Engineer: How does a minibinder grip a protein face where exposed aromatic rings sit among charged side chains? The target is archaeal Gar1, an H/ACA RNA-protein complex protein.

Target: MTKRKGLRGLGTVLHVFDNKLIVKGSRIKVKRLINSIVVTEEKRRIGKVYDIFGPVNQPYIGITVFEGIKEEEIKKLANKKIFVL

Starting binder: MEYYTNGPDSSPVVELSDDTIRITITVDGESRSKVLDAYDSEAIINFLEDALDEFGVEYSELYVDEDADDPTAIYTVKLKDGRYFNIAVVLKQ

Structure prediction before any mutation:
């Protein structure tokens, strides 16, 4: 049995609004990132990628947060590192 | 500098000079472009509103977010059908 893959760093949450996050991307491969599941450092599933935009060398990633996550919890994600499975 | 383009509904930005950009907005196959001052957020918002109106696309919100620690202005369009479009404009300082 091969070792399960670790988390890939997506970047740091820059803006939070509605049920959306805008992430300032780290230097990552963005191939097939749309609809990827996004998790916290604790591996808590929080949402899915809906968009990748901005400069190729500094991508920004839009995330829709799952409906079961409260607005207060979403706001606490500001300035936190976020990951993709 | 190259920007991401994601399918037919992406909104690419092309840097023409240090403070001049060309923004293209495409929604449902309708597309419009304009050369704008990257620092003129009011003009950019007006262009996006005018384009959406011309497309006949209803939106509920259109605004810009800026962060003192990030030299990028992020425009958000919330369509009435629940879709969000984002445009990043890098503000060089």
């Amino acid at each position: 049995m091969t070792k399960r893959k670790g988390l890939r760093g997506l970047g740091t949450v820059l803006h939070v609004f509605d049920n959306k996050l805008i992430v300032k991307g780290s230097r990552i491969k963005v191939k097939r990132l749309i609809n990827s599941i996004v998790v916290t450092e604790e591996k808590r599933r929080i949402g899915k990628v809906y968009d990748i935009f901005g400069p190729v060398n500094q991508p920004y990633i839009g995330i829709t947060v799952f409906e079961g996550i409260k607005e207060e919890e979403i706001k606490k994600l500001a300035n936190k590192k976020i990951f993709v499975l | 500098m190259e920007y991401y383009t994601n399918g037919p509904d992406s909104s690419p930005v092309v840097e023409l000079s240090d403070d001049t950009i060309r923004i293209t907005i495409t929604v449902d196959g309708e597309s419009r472009s304009k050369v704008l001052d990257a620092y003129d957020s009011e003009a950019i918002i007006n262009f996006l509103e005018d384009a959406l109106d011309e497309f006949g696309v209803e939106y509920s919100e259109l605004y810009v977010d800026e962060d003192a620690d990030d030299p990028t202005a992020i425009y958000t369009v919330k369509l009435k059908d629940g879709r969000y479009f984002n445009i990043a404009v890098v503000l060089k300082q």

Analyst: It must cover nonpolar surface while leaving polar groups with partners. All structures and binding effects here are computed, not measured. Each step is compared with the parent, the best design so far.

Engineer: Take the binder swaps Y4L, N86V and I87Y. Loop residue Y4 nestles against target V30, I52 and P59, N86 hydrogen-bonds to target Y50, and I87 grazes target F53.

Analyst: Predicted affinity is far lower, and no reliable pose emerges. Losing the ring or the hydrogen bond may be responsible.

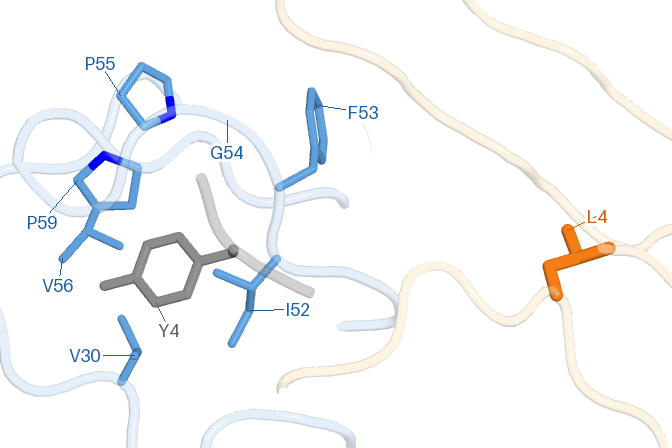
Y4L overlaid on the parent's pose near target V30, I52 and P59, with the old side chain gray, the new orange and target residues blue. In every panel, a dashed line is a polar contact in that particular model; the text goes by what most predictions agree on, which may be fewer bonds.

Engineer: What about Y63H and K92P? Y63 brushes target F17, while K92 has no lasting contact.

Analyst: Predicted binding is improved, and both carry forward. H63 rests against target F17, and binder I74 reaches target I22. The smaller ring may fit better, though the proline could contribute.

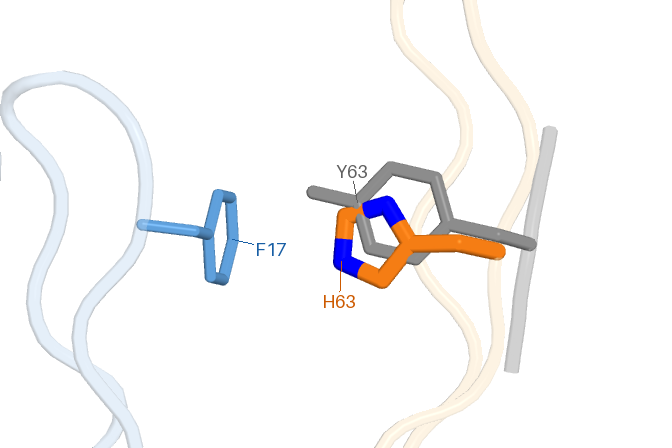
Y63H beside target F17.

Engineer: And E2A, D67N and Y84E? E2 pairs backbones with target V56, D67 touches target L14, and Y84 covers target F17, K20 and Y50.

Analyst: This step sharply reduces predicted binding, leaving no trustworthy pose. Plausibly, E84 sacrifices aromatic packing and repels target D18, the tyrosine's hydrogen-bond partner.

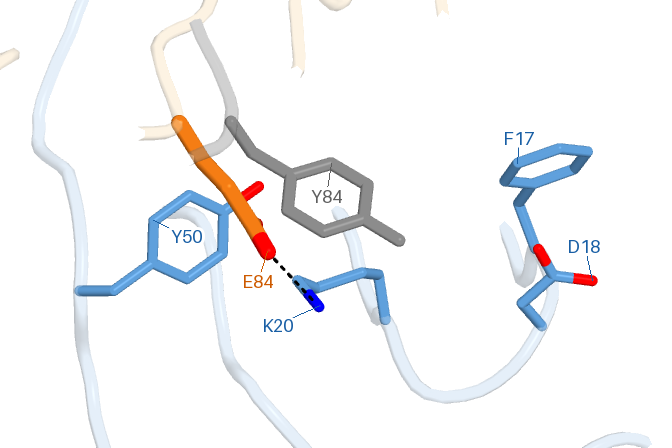
Y84E among target F17, D18, K20 and Y50.

Engineer: P12V, L62P and A68S replace residues with no steady hold on the target.

Analyst: Predicted affinity is higher, so this becomes the parent. S68 skims target K24 and Y60, binder H63 shifts to target L14 and H15, and binder S60 meets target F17. Binder E61 no longer sits near target D18, so reshaped loops may relieve repulsion.

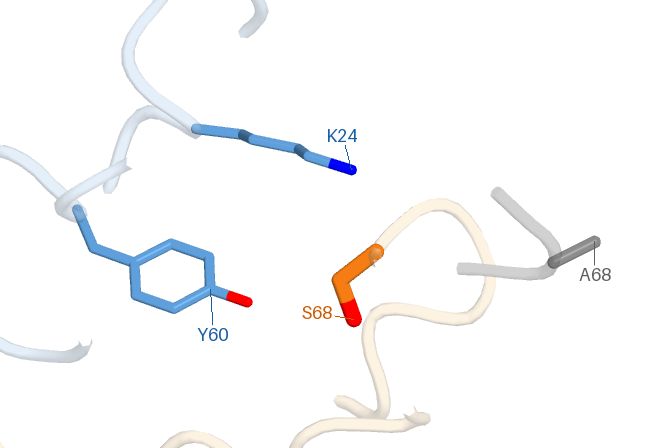
A68S near target K24 and Y60, with the old binder overlaid on the new pose.

Engineer: What does D70N do alone? In this parent, D70 has no stable target contact.

Analyst: It improves predicted binding and is kept. N70 only grazes target N57, which hardly explains the gain.

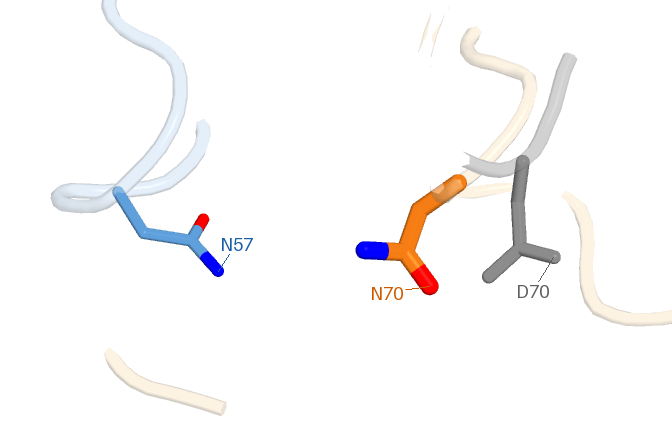
D70N near target N57.

Engineer: Consider E2D, D65S and D67G. E2 pairs with target V56, D65 now bonds to target K24 and Y60, and D67 brushes that lysine.

Analyst: Predicted binding is essentially unchanged, and the parent stays. D2 keeps the backbone bond and S65 the hydrogen bond to target Y60, suggesting that D65's salt bridge is dispensable here.

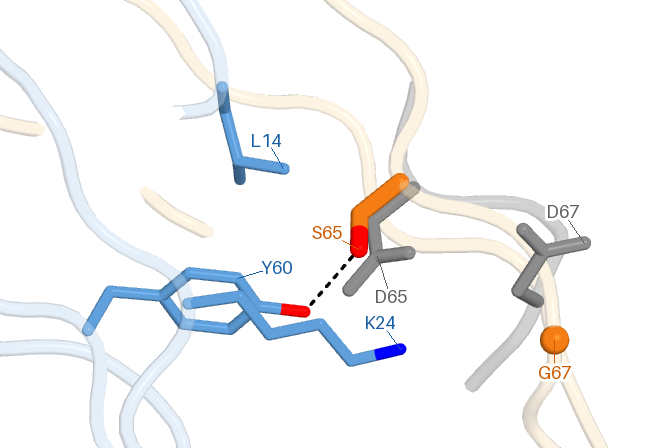
D65S and D67G by target L14, K24 and Y60.

Engineer: How about Y4H and Y84W? Y4 lies against target V30 and I52, while Y84 covers target F17 and hydrogen-bonds to target D18.

Analyst: Predicted affinity is much lower. H4 disengages, and binder E2 and Y3 lose contacts. W84 still packs but lacks the hydrogen bond. Either loss could matter.

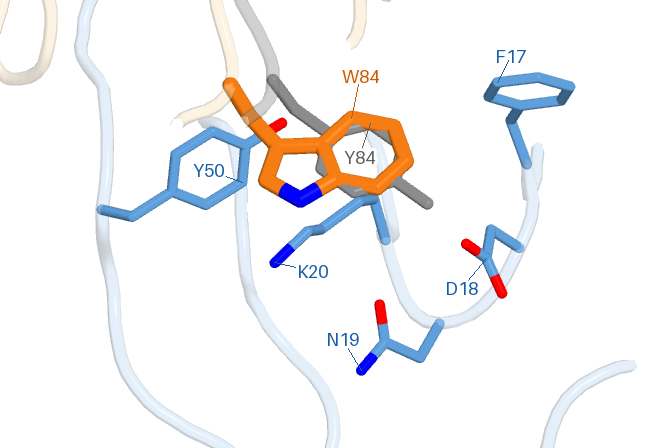
Y84W among target F17, D18, K20 and Y50.

Engineer: Y75F, T76V and L79K share a strand. Only T76 touches the target, at F17.

Analyst: With predicted binding improved, all three join the parent. V76 contacts target F17, K20 and I22, while F75 and K79 stay off the interface. Trading a hydroxyl for a methyl probably suits this largely nonpolar patch, though that swap is not isolated.

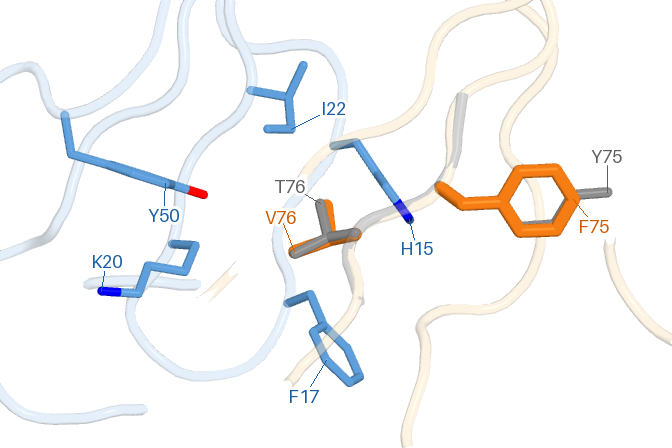
T76V and Y75F with target F17, K20 and I22.

Engineer: What of E2S, Y84R and V90A? E2 holds target V56, Y84 covers target F17, and V90 touches target P55.

Analyst: Predicted binding is greatly reduced. S2 keeps its contacts, but A90 loses its own. R84 forms a salt bridge with target D18, yet leaves target F17 and brings positive charge near target K20, likely a poor trade.

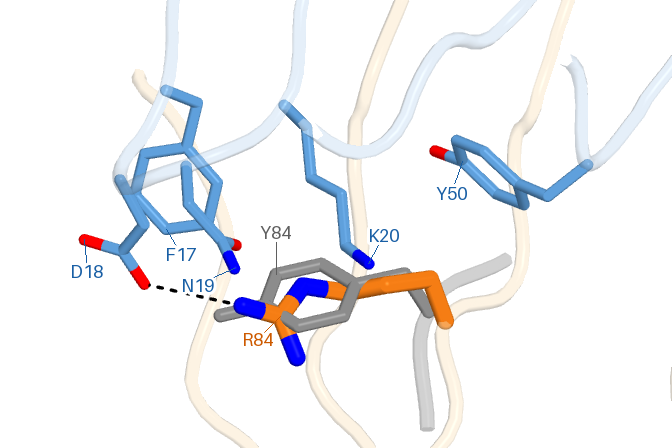
Y84R near target F17, D18 and K20.

Engineer: And E2L, Y4M and Y84W? E2 and Y4 bond to the target backbone, and Y84 to target D18.

Analyst: Here predicted affinity is lower. L2 and M4 both let go, while W84 again packs without the hydrogen bond. Flexible methionine may be a poor substitute for a broad ring.

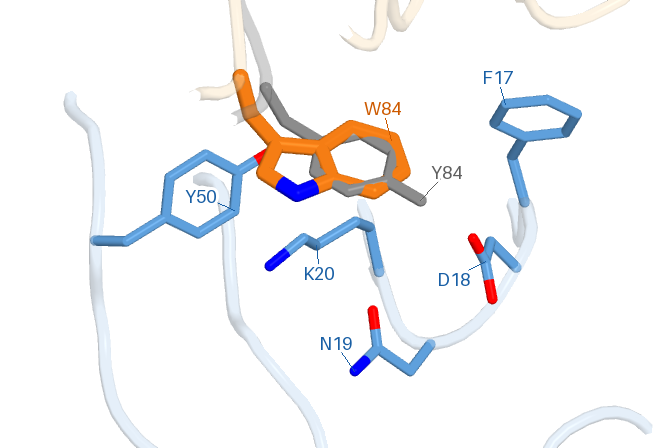
Y84W beside target F17, D18, K20 and Y50.

Engineer: Take Y3F, E30Q and H63I. Y3 lies on target G54 and P55, E30 has no steady contact, and H63 meets target L14 and H15.

Analyst: Predicted binding is about the same, so none is kept. F3 packs as before, suggesting the hydroxyl is unnecessary. I63 retains only target H15, which loses its hydrogen bonds to binder S60 and E61.

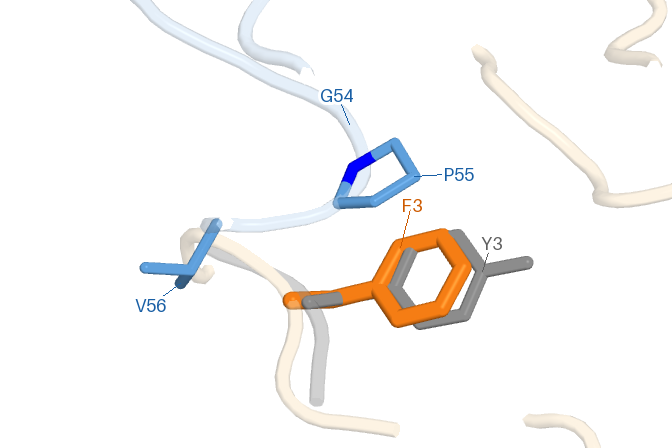
Y3F against target G54, P55 and V56.

Engineer: What happens with T72L, A88L and V90A? T72 touches target Y60, A88 target F53 and Y60, and V90 target P55.

Analyst: They reduce predicted binding. L72 adds target P55 and L88 adds target G54, while A90 loses contact. The leucines may crowd the interface, or the missing valine may be the cost.

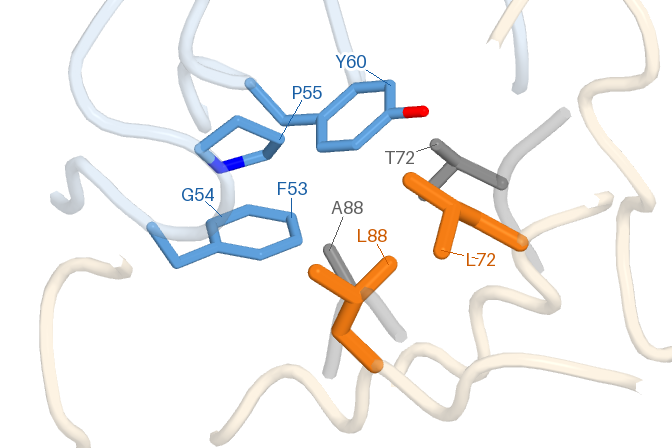
A88L and T72L by target F53, G54, P55 and Y60.

Engineer: And Y59N? That loop tyrosine only skims target F17.

Analyst: Predicted binding is effectively unchanged, and the parent stands. N59 skims the same residue, so the ring seems to add little.

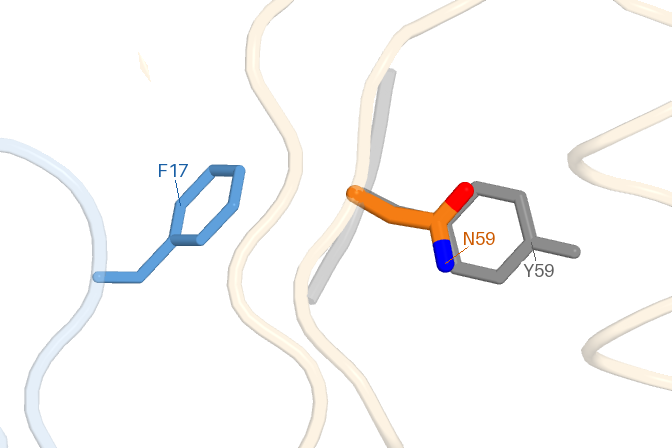
Y59N near target F17.

Engineer: How do Y4I and A88G fare? Y4 spans the patch around target I52, and A88 sits on target F53 and Y60.

Analyst: Predicted affinity comes out lower. I4 just reaches target I52, and G88 grazes target F53 and G54. Both probably give up useful packing.

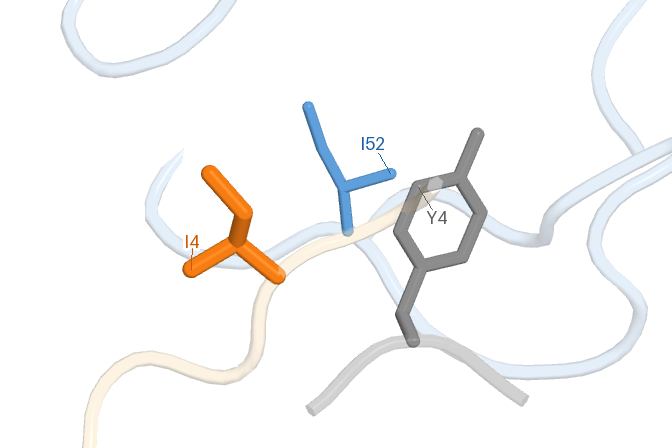
Y4I near target I52, with the old binder overlaid on the new pose.

Engineer: Consider E61M, H63Y and N86K. E61's backbone bonds to target H15, H63 touches target L14 and H15, and N86 hydrogen-bonds to target Y50 and D51.

Analyst: Predicted binding is strongly reduced. M61 and Y63 preserve their contacts. K86 exchanges its hydrogen bonds for a salt bridge with target D51, and binder Y84 leaves target Y50. Lysine may be too long here.

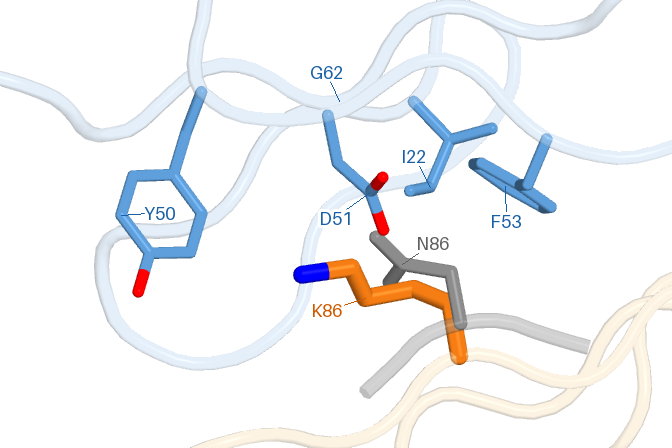
N86K among target Y50, D51 and F53.

Engineer: What about H63R, D65H and V76F? H63 meets target L14 and H15, D65 bonds to target K24 and Y60, and V76 covers target F17, K20 and I22.

Analyst: The result is far lower predicted affinity. All three new residues touch target H15, which loses its bonds to binder S60 and E61, and D65's bonds vanish too. F76 retains valine's contacts, but the combined bulk may displace these polar partners.

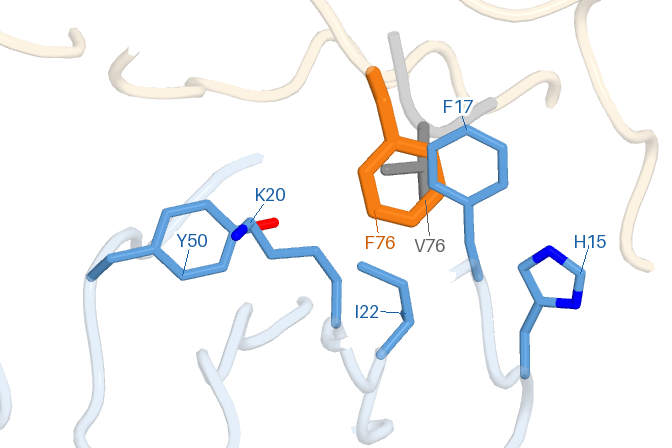
V76F among target H15, F17, K20 and I22.

Engineer: Which design is best overall?

Analyst: The one carrying P12V, L62P, Y63H, A68S, D70N, Y75F, T76V, L79K and K92P. Its predicted affinity is far higher than the starting binder's, and its interface is confidently modelled.

Final binder: MEYYTNGPDSSVVVELSDDTIRITITVDGESRSKVLDAYDSEAIINFLEDALDEFGVEYSEPHVDEDSDNPTAIFVVKKKDGRYFNIAVVLPQ

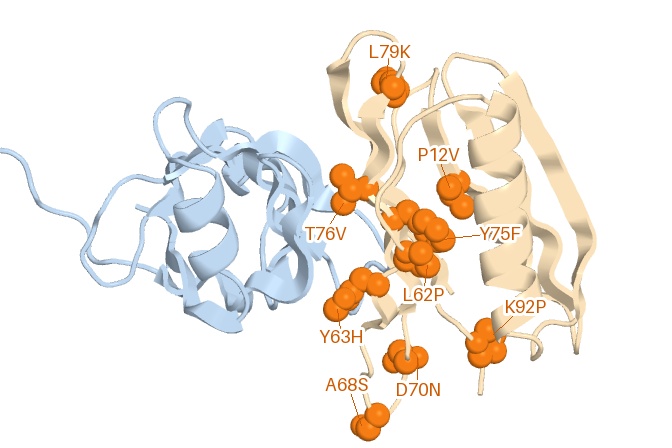
The final complex, with the target pale blue, the binder pale orange and side chains that differ from the start as orange spheres.

Engineer: So what does this target want from a binder?

Analyst: The predictions favor tyrosine at binder positions 4 and 84, although neither is ever swapped alone. Y4 covers the patch around target I52 and, with binder E2, pairs with the target backbone. Y84 combines packing on target F17 with a hydrogen bond to target D18. Compact binder residues T72, I74, V76, A88 and V90 cover the surface around target I22, F53, P55 and Y60. Polar binder residues complete the fit: S60 and H63 at target H15, D65 at target Y60, and N86 at target Y50 and D51.

The predictions disfavor designs that replace those tyrosines, enlarge positions 76 or 88, or trim positions 88 or 90. They also argue against charged residues at 84 or 86, even where a new salt bridge forms.